# Reshaping an antibody interface with a FecR domain protein

The target was a FecR domain-containing protein from Rhodospirillales: MRLVRNLAILLLFLQSGSAWADDAIGYLKSAEGTTLVMRGEGTMPIAIGDPVFVADLLIVKGSGSMGITFIDNSQLSLGSGSQLKLTSFEFVPKEEKLSFVTELLKGTLLYVSGVIAKLSPDSVSVVTPVATLSVRGTKFLARVDD

The starting antibody Fv had a heavy chain (HC) and a light chain (LC), each numbered sequentially: VH: QVQLVQSGAEVKKPGSSVKVSCKASGGGSLHDNMSWVRQAPGQGLEWMGWINSAIDKTNYAQKFQGRVIITADESSNTAYMELNSLKSEDTAVYYCAKSYVERPPPGTIRDRKGFDIWGQGTMVTVSS VL: DIVLTQTPLSLPVSLGDQASISCRSSQSLLDSNGINYLHWYLQKPGQSPKLLIYKASNRFSGVPDRFSGSGSGTDFTLKISRVEAEDLGVYFCSQDYEGRHYTFGAGTKLELK

Predicted complex (target, then binder):
Amino acid sequence: MRLVRNLAILLLFLQSGSAWADDAIGYLKSAEGTTLVMRGEGTMPIAIGDPVFVADLLIVKGSGSMGITFIDNSQLSLGSGSQLKLTSFEFVPKEEKLSFVTELLKGTLLYVSGVIAKLSPDSVSVVTPVATLSVRGTKFLARVDD
Amino acid sequence: QVQLVQSGAEVKKPGSSVKVSCKASGGGSLHDNMSWVRQAPGQGLEWMGWINSAIDKTNYAQKFQGRVIITADESSNTAYMELNSLKSEDTAVYYCAKSYVERPPPGTIRDRKGFDIWGQGTMVTVSS
Amino acid sequence: DIVLTQTPLSLPVSLGDQASISCRSSQSLLDSNGINYLHWYLQKPGQSPKLLIYKASNRFSGVPDRFSGSGSGTDFTLKISRVEAEDLGVYFCSQDYEGRHYTFGAGTKLELK
């Protein structure tokens, strides 16, 4: 009886992971210090392996860092004190739907190009409080001071 | 078991200021909204504002805009509410309150469950 | 701001009675995901408010099943199927729709007699 209950709990975790894969645009690959996500109006911890979604606000408090790999193989790294909104992400190459727009409100980011940037470089941008930055090359660094 | 423990009762003169503290313990976090709510004797509940230290944002009820300052100290896991230019009608019990936030399912945009964690309240009496 | 109107303001009861409290909102509390951001609290004398019902109809942990919430949009009801002495106090509805404009109803005092 106890073995059957333990097996059922394991199956529930597997089903939850499958639901994430349908809508996730990327996954956390590294995290140091206090790393959080604001999804809707709730703020919560985010950990290595967790999915990220369009409209998420990714937050690194203090001296930490966060690394994300997206489903187009692009990568974002956030430095100390960073706040980054995942404003849009579309990766449907067969329908020519390609977009990767982020809003860097505070801190630093490093973007490493993936398939969206390779196929449609103009579809990748970083919005800051003062300007929209076009991504060029294989790596791109942006910083917003408070 | 998350607890919110507030500072003790205060007696103040009109025109002065009061600063009430609210320390979160038992795994509680200031990295989501922490609200301040007051209740004058024999009256209802009145929301004053919230702070979210994860995004360094405050939001105040219009009635208190310009008189209330809500802050947080992450190192001590303590939130503060300061109310300036006190009047006799500010005599009330002041509460800090928050919602425990579970990680929502993927795609959830909003998930607020009201205030399930309340401080014990701090009586502030304003008398001339 | 969103105004919440509770009726009645005072509800005299005998123990064992059924009680019903209404909360009406000046605008819809139903979001695009089908969630009603209306909550119910009980405040007993000398105590902090305690959450009873969240999102219109969900009982909070430890709340007896004699409490139930219903309604959607602008009209909401809290029911107590058999009032017990521990249920006496003041009931408040509240809304946190959009997360910026939290408000409370004026309260309903549930009292003996």
């Amino acid at each position: 009886m106890r073995l059957v209950r333990n097996l059922a709990i394991l199956l529930l975790f597997l089903q939850s992971g499958s639901a994430w894969a349908d809508d996730a645009i990327g996954y956390l690959k590294s995290a140091e210090g206090t790393t959080l996500v604001m999804r809707g109006e709730g703020t919560m911890p985010i950990a290595i392996g967790d999915p990220v979604f369009v409209a998420d606000l990714l937050i690194v408090k203090g001296s930490g860092s966060m690394g994300i790999t997206f489903i187009d193989n692009s990568q974002l790294s956030l430095g100390s004190g960073s706040q980054l909104k995942l404003t849009s992400f579309e990766f449907v190459p067969k329908e020519e739907k390609l977009s990767f727009v982020t809003e860097l409100l505070k801190g630093t980011l490093l973007y490493v190009s993936g398939v969206i940037a390779k196929l449609s470089p103009d579809s990748v941008s970083v919005v800051t409080p003062v300007a929209t930055l076009s991504v060029r090359g294989t790596k791109f660094l942006a910083r917003v001071d408070d | 078991q998350v607890q919110l423990v507030q500072s003790g009762a205060e007696v103040k003169k009109p025109g002065s200021s009061v600063k009430v503290s609210c320390k979160a313990s038992g795994g509680g976090s200031l990295h989501d909204n922490m609200s301040w709510v007051r209740q004058a004797p024999g009256q209802g509940l009145e929301w004053m504002g919230w702070i979210n230290s994860a995004i360094d944002k405050t939001n105040y009820a219009q009635k208190f805009q310009g008189r209330v300052i809500i802050t947080a100290d992450e190192s001590s896991n303590t939130a503060y509410m300061e109310l300036n230019s006190l009047k006799s009608e500010d005599t009330a019990v002041y509460y800090c309150a928050k919602s425990y936030v579970e990680r929502p399912p993927p795609g959830t945009i909003r998930d607020r469950k009201g205030f399930d964690i309340w401080g014990q309240g701090t009586m502030v009496t304003v008398s001339s | 701001d969103i105004v919440l109107t509770q009726t009645p303001l005072s509800l005299p009861v005998s123990l064992g009675d059924q009680a019903s409290i209404s909360c009406r909102s000046s605008q819809s509390l139903l979001d695009s995901n089908g969630i009603n951001y209306l909550h119910w609290y009980l405040q007993k004398p000398g105590q902090s408010p305690k959450l009873l019902i969240y999102k219109a109809s969900n009982r909070f942990s430890g709340v007896p099943d004699r409490f139930s919430g219903s309604g959607s949009g602008t009209d909401f009801t809290l029911k107590i199927s058999r009032v017990e002495a521990e249920d006496l106090g003041v009931y408040f509805c509240s809304q946190d729709y959009e997360g910026r404009h939290y408000t409370f109803g004026a309260g309903t005092k549930l009292e003996l007699k």

Nothing here was measured at the bench; structures and outcomes alike are computed predictions.

## HC CDR1 and the middle of HC CDR3

Round 1 combined HC H31M and P106V. The histidine had rested on target L36, while the proline only grazed target W20 and F53. The pair was predicted to be severely damaging, and the starting design remained the incumbent. The variant could not be placed reliably on the target, so no contacts explained the loss.

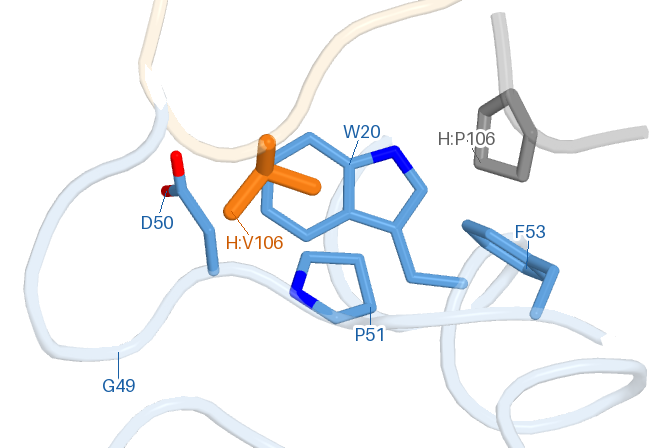
HC P106V overlaid on the earlier pose near target W20 and F53, with the old side chain gray, the new one orange and target residues blue. In every panel, a dashed line is a polar contact in that particular model; a bond that most other predictions lack is treated as absent in the text.

Round 2 introduced HC Y100N, HC R103F and LC D31Y. Only the arginine had made steady contact, a salt bridge to target D50. Predicted to be advantageous, all three changes entered the incumbent. HC F103 lay against target V37, R39 and M44, while the other new residues made no lasting contact. The pose shifted: HC H31 gained packing and a backbone hydrogen bond with target T43, HC N52 and A54 left that threonine, and HC P104 left target M44. An aromatic ring plausibly suited this patch, where even arginine offers a hydrocarbon stem, though its contribution was not isolated.

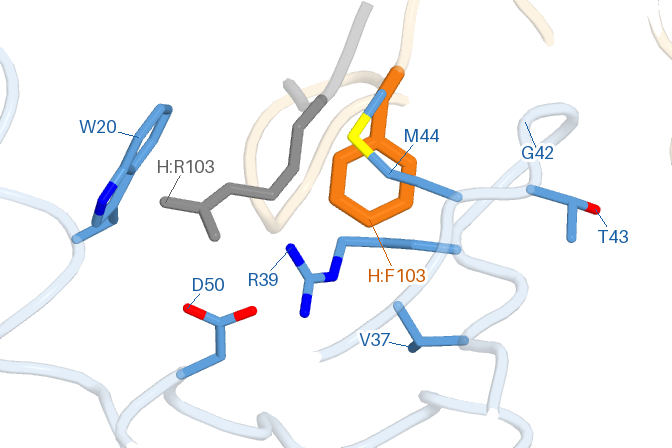
HC R103F among target V37, R39, M44 and D50.

Round 3 made HC F103R, P105F and T108I. The phenylalanine had occupied its new patch, HC P105 had leaned on target W20, and HC T108 had brushed target G40. The set was predicted to be highly damaging. The arginine regained target D50 and kept M44 but lost V37 and R39. HC F105 had no stable partner, and HC I108 only skimmed target R39. The salt bridge apparently could not repay the lost packing.

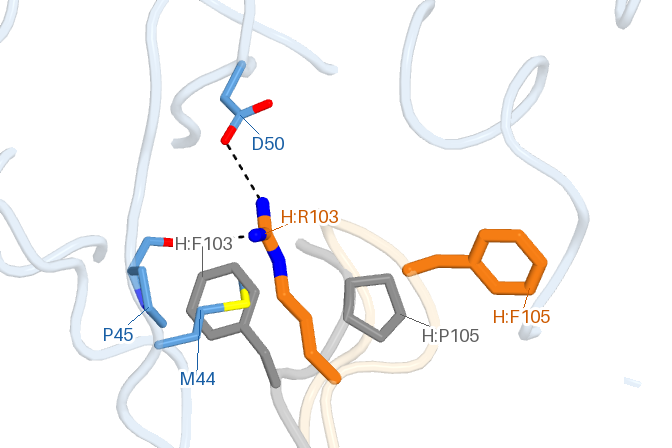
HC F103R and P105F, with the old binder overlaid on the new pose, near target M44, P45 and D50.

## The CDRs around target T43 and K61

Round 4 paired HC H31I with D56S. The histidine had contacted target L36 and T43, and the CDR2 aspartate had formed salt bridges with target K61 and K106. This was predicted to be severely damaging, and no dependable pose emerged. Losing the flat ring, the charge facing the lysines, or both may have been responsible.

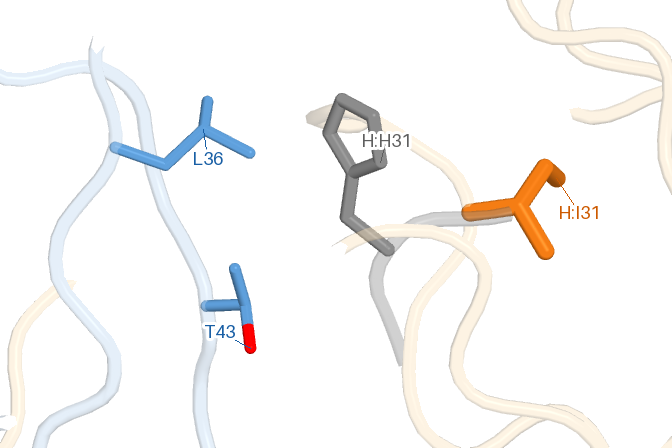
HC H31I beside target L36 and T43.

In round 5 the changes were HC D32E, F103P and P106S. The aspartate had hydrogen-bonded to the backbone of target T43, the phenylalanine had covered target V37, R39 and M44, and the proline by now sat against target W20 and F53. They were predicted to be strongly damaging. HC E32 met target G42, HC P103 reached only G42 and M44, and HC S106 hardly touched target R39 and F53. Although HC V101 gained target E41, the smaller CDR3 side chains probably covered too little surface.

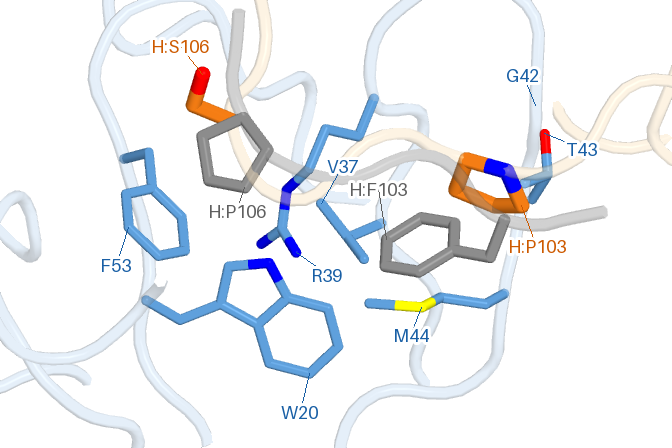
HC F103P and P106S with target W20, V37, R39, M44 and F53.

Round 6 tried HC S53E and P105L, replacing a serine with a backbone hydrogen bond to target K61 and the proline on target W20. The combination was predicted to be very damaging. HC E53 kept the bond, but HC L105 found no steady contact. HC framework residue E74 lost its salt bridge to target K61, and HC F103 slipped off target V37 and R39. New packing of HC P104 on target G42 and HC R110 on target E41 suggested that the loop had settled differently.

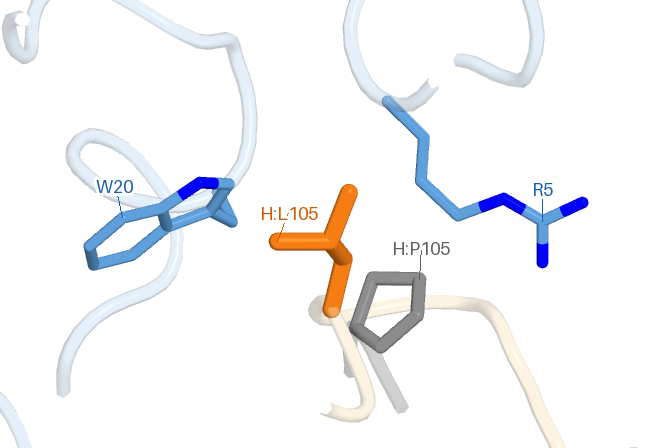
HC P105L near target R5 and W20.

## The target loop around E41

Round 7 neutralized neighboring charges with HC R110N and D111N; both residues had merely grazed target E41. The pair was predicted to be advantageous and was carried forward. HC N110 made no regular contact, but HC N111 nestled against target G40 and E41 and hydrogen-bonded to the E41 backbone. HC P104 also gained a backbone hydrogen bond with target R39. Unlike aspartate, asparagine can donate hydrogen bonds and approach glutamate without repulsion, a likely reason for the closer fit.

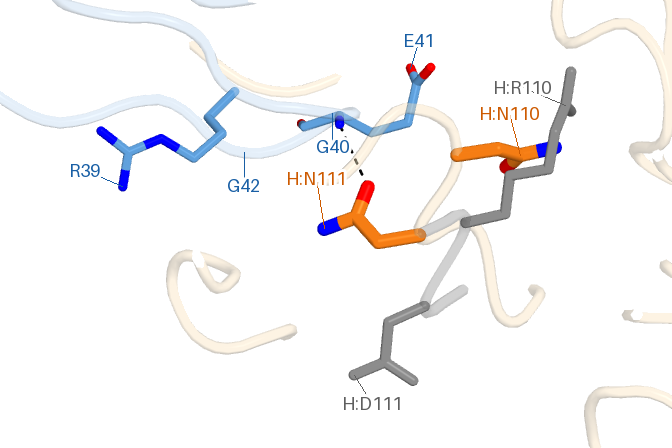
HC R110N and D111N beside target R39, G40, E41 and G42.

Round 8 brought HC H31Y and D32Q. The histidine had packed against target L36 and T43, and both old residues had hydrogen-bonded with T43. These changes were also predicted to be advantageous and joined the incumbent. HC Y31 preserved the histidine's contacts, whereas HC Q32 gave up its bond and only skimmed target E41 through T43. The contacts did not explain the gain; a larger ring or less negative charge near target E41 might have helped.

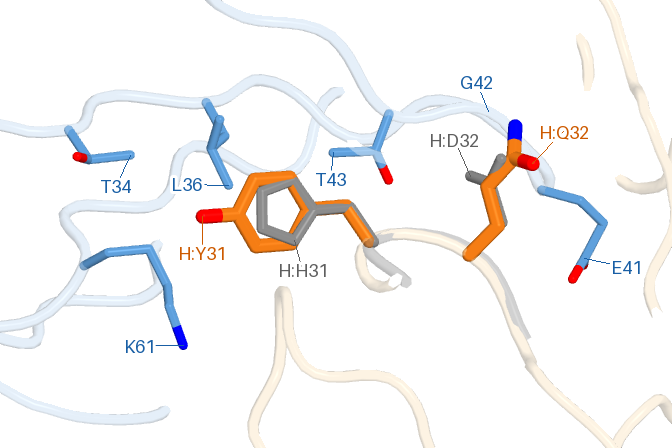
HC H31Y and D32Q with target L36, E41, G42 and T43.

## HC CDR2 and the CDR3 prolines

Round 9 combined HC I55L and P105G. The isoleucine had touched target M38 and Q83, with a backbone hydrogen bond to the latter, and the proline had rested on target W20. The result was predicted to be severely damaging. Leucine retained M38 and the bond but lost the Q83 packing. Glycine scarcely reached target W20 and R39, and HC P104 lost its bond to R39 as HC P106 lost its packing there. A flexible glycine may have loosened the whole proline stretch.

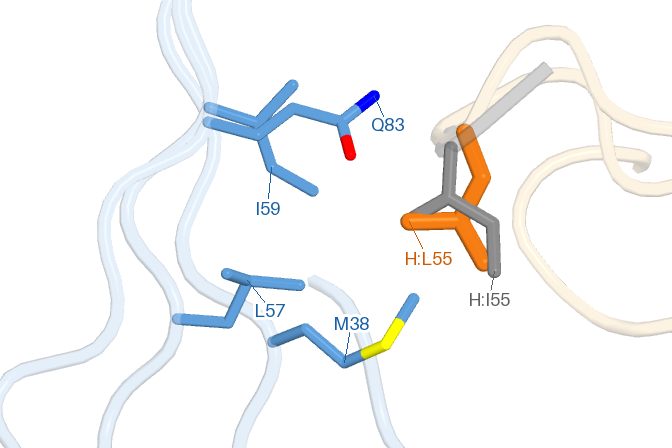
HC I55L among target M38, L57, I59 and Q83.

Round 10 made HC F103I and P106S. In the incumbent, the phenylalanine spanned target V37, R39, G42, T43 and M44, and the proline met target W20, R39 and F53. Together they were predicted to be highly damaging changes. Isoleucine missed V37, and serine kept only glancing contacts. HC V101 picked up target G42, but HC P104 lost its bond to target R39 and HC N111 let go of target E41. Poorer packing seemingly unsettled the rest of the loop.

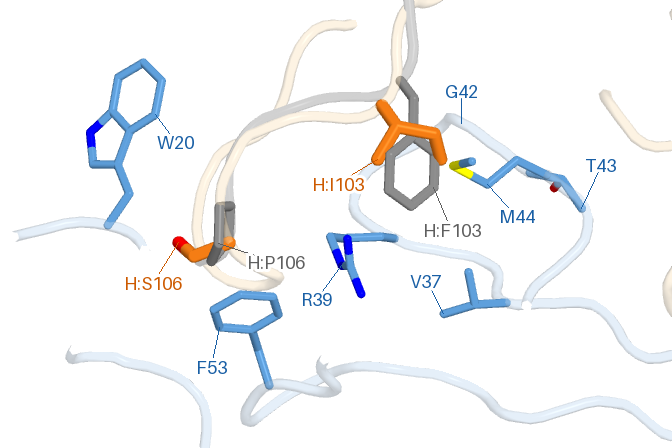
HC F103I and P106S facing target W20, V37, R39, M44 and F53.

Round 11 joined HC N33I, at a residue that had brushed target E41, with HC I55R, at the contact with target M38 and Q83. The pair was predicted to be damaging. HC I33 stayed marginal, while HC R55 kept the old contacts and added target L57, and HC Y31 reached target K61. These additions did not account for the decline, although a positive charge near the target's lysines may have carried a cost.

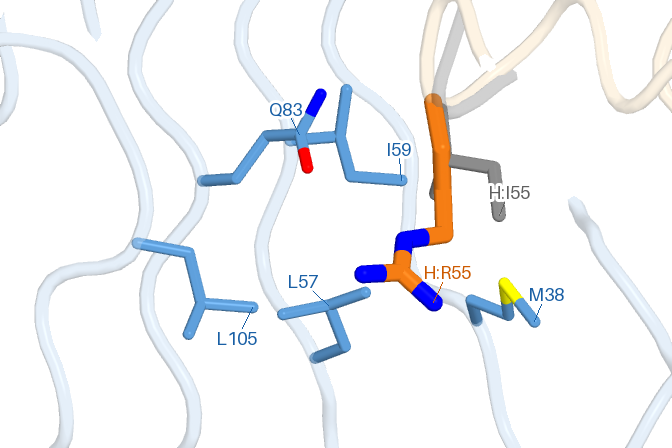
HC I55R with target M38, L57, I59 and Q83.

Round 12 introduced HC S53T and P104T. Both old residues had made backbone hydrogen bonds, the serine with target K61 and the proline with target R39, against which it also packed. The changes were predicted to be strongly damaging. HC T53 held its bond, but HC T104 disengaged, HC F103 lost target G42 and T43, and HC P106 lost target R39. The rigid proline had probably helped position its neighbors.

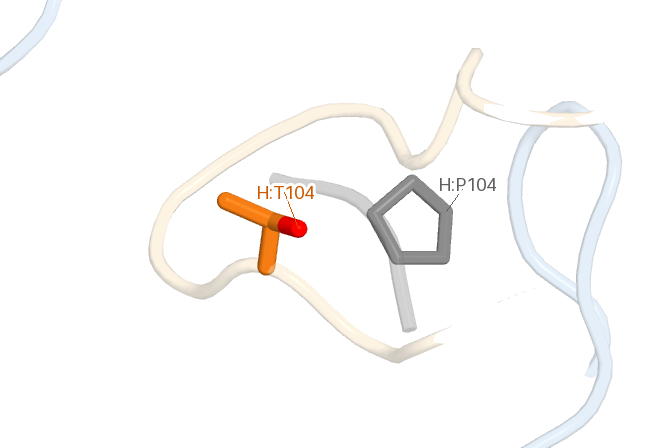
HC P104T, with the old binder overlaid on the new pose and no target residue near enough to draw.

## The HC aromatic rings and polar contacts

Round 13 applied HC Y31I, P106R and N111D. The tyrosine had engaged target L36 and T43, the proline target W20, R39 and F53, and the asparagine target E41. Predicted to be severely damaging, the variant had no trustworthy pose. Each change was suspect: one removed a ring, and the others would have put like charges beside target R39 and E41.

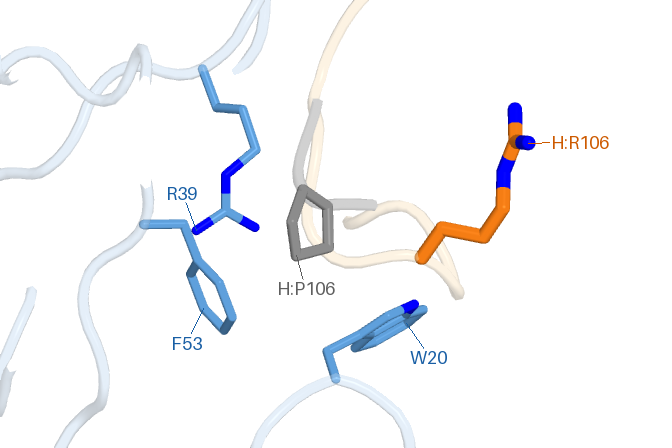
HC P106R overlaid on the earlier pose near target W20, R39 and F53.

Round 14 paired HC D56Y and F103M, replacing the aspartate that bridged target K61 and K106 and the ring between target V37 and M44. This was predicted to be damaging. HC Y56 traded the salt bridges for packing and a hydrogen bond with target K61, which HC Y31 now touched too. Methionine kept all the phenylalanine's partners, yet HC P106 lost target R39 and HC N111 lost target E41. Either the missing charge or the more flexible side chain could have been the cause.

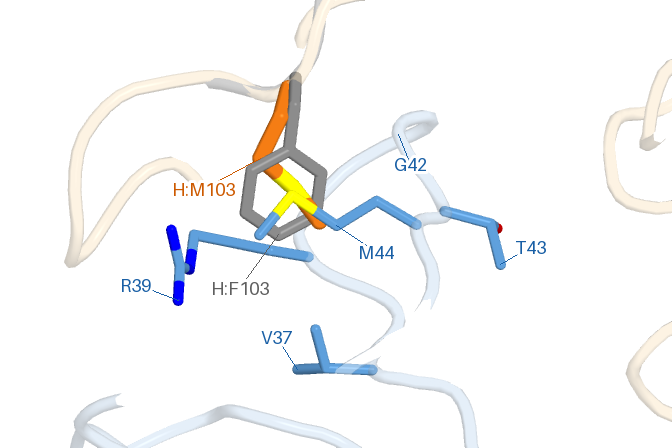
HC F103M against target V37, R39, G42, T43 and M44.

## The interface as a whole

The best design was the incumbent from round 8, predicted to be far better than the start. It carried HC H31Y, D32Q, Y100N, R103F, R110N and D111N, plus LC D31Y.

Its sequence was: VH: QVQLVQSGAEVKKPGSSVKVSCKASGGGSLYQNMSWVRQAPGQGLEWMGWINSAIDKTNYAQKFQGRVIITADESSNTAYMELNSLKSEDTAVYYCAKSNVEFPPPGTINNRKGFDIWGQGTMVTVSS VL: DIVLTQTPLSLPVSLGDQASISCRSSQSLLYSNGINYLHWYLQKPGQSPKLLIYKASNRFSGVPDRFSGSGSGTDFTLKISRVEAEDLGVYFCSQDYEGRHYTFGAGTKLELK

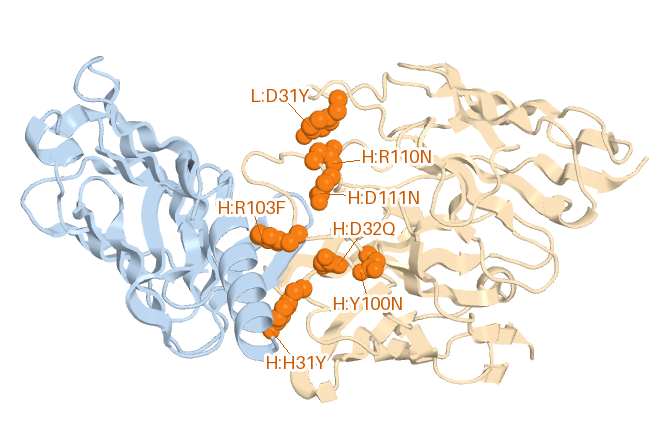
The final complex, with the target pale blue, the binder pale orange and side chains that differ from the start as orange spheres.

Because changes always came in groups, the preferences at single positions remained inferences. The predictions favored an interface carried by the HC, with aromatic rings at position 103, over target V37, R39 and M44, and at position 31, over target L36 and T43. They favored rigid prolines at HC 104 to 106 against target W20, R39 and F53, and isoleucine at HC 55 against target M38 and Q83.

Among polar contacts, they favored acidic HC D56 and E74 facing the target's lysines, alongside the backbone bond from HC S53 to target K61. Target E41 was best met by a neutral amide at HC 111 and a salt bridge from HC R112. The predictions disfavored designs that replaced the rings with nonaromatic side chains, broke the proline stretch, removed the charge at HC 56 or brought like charges together.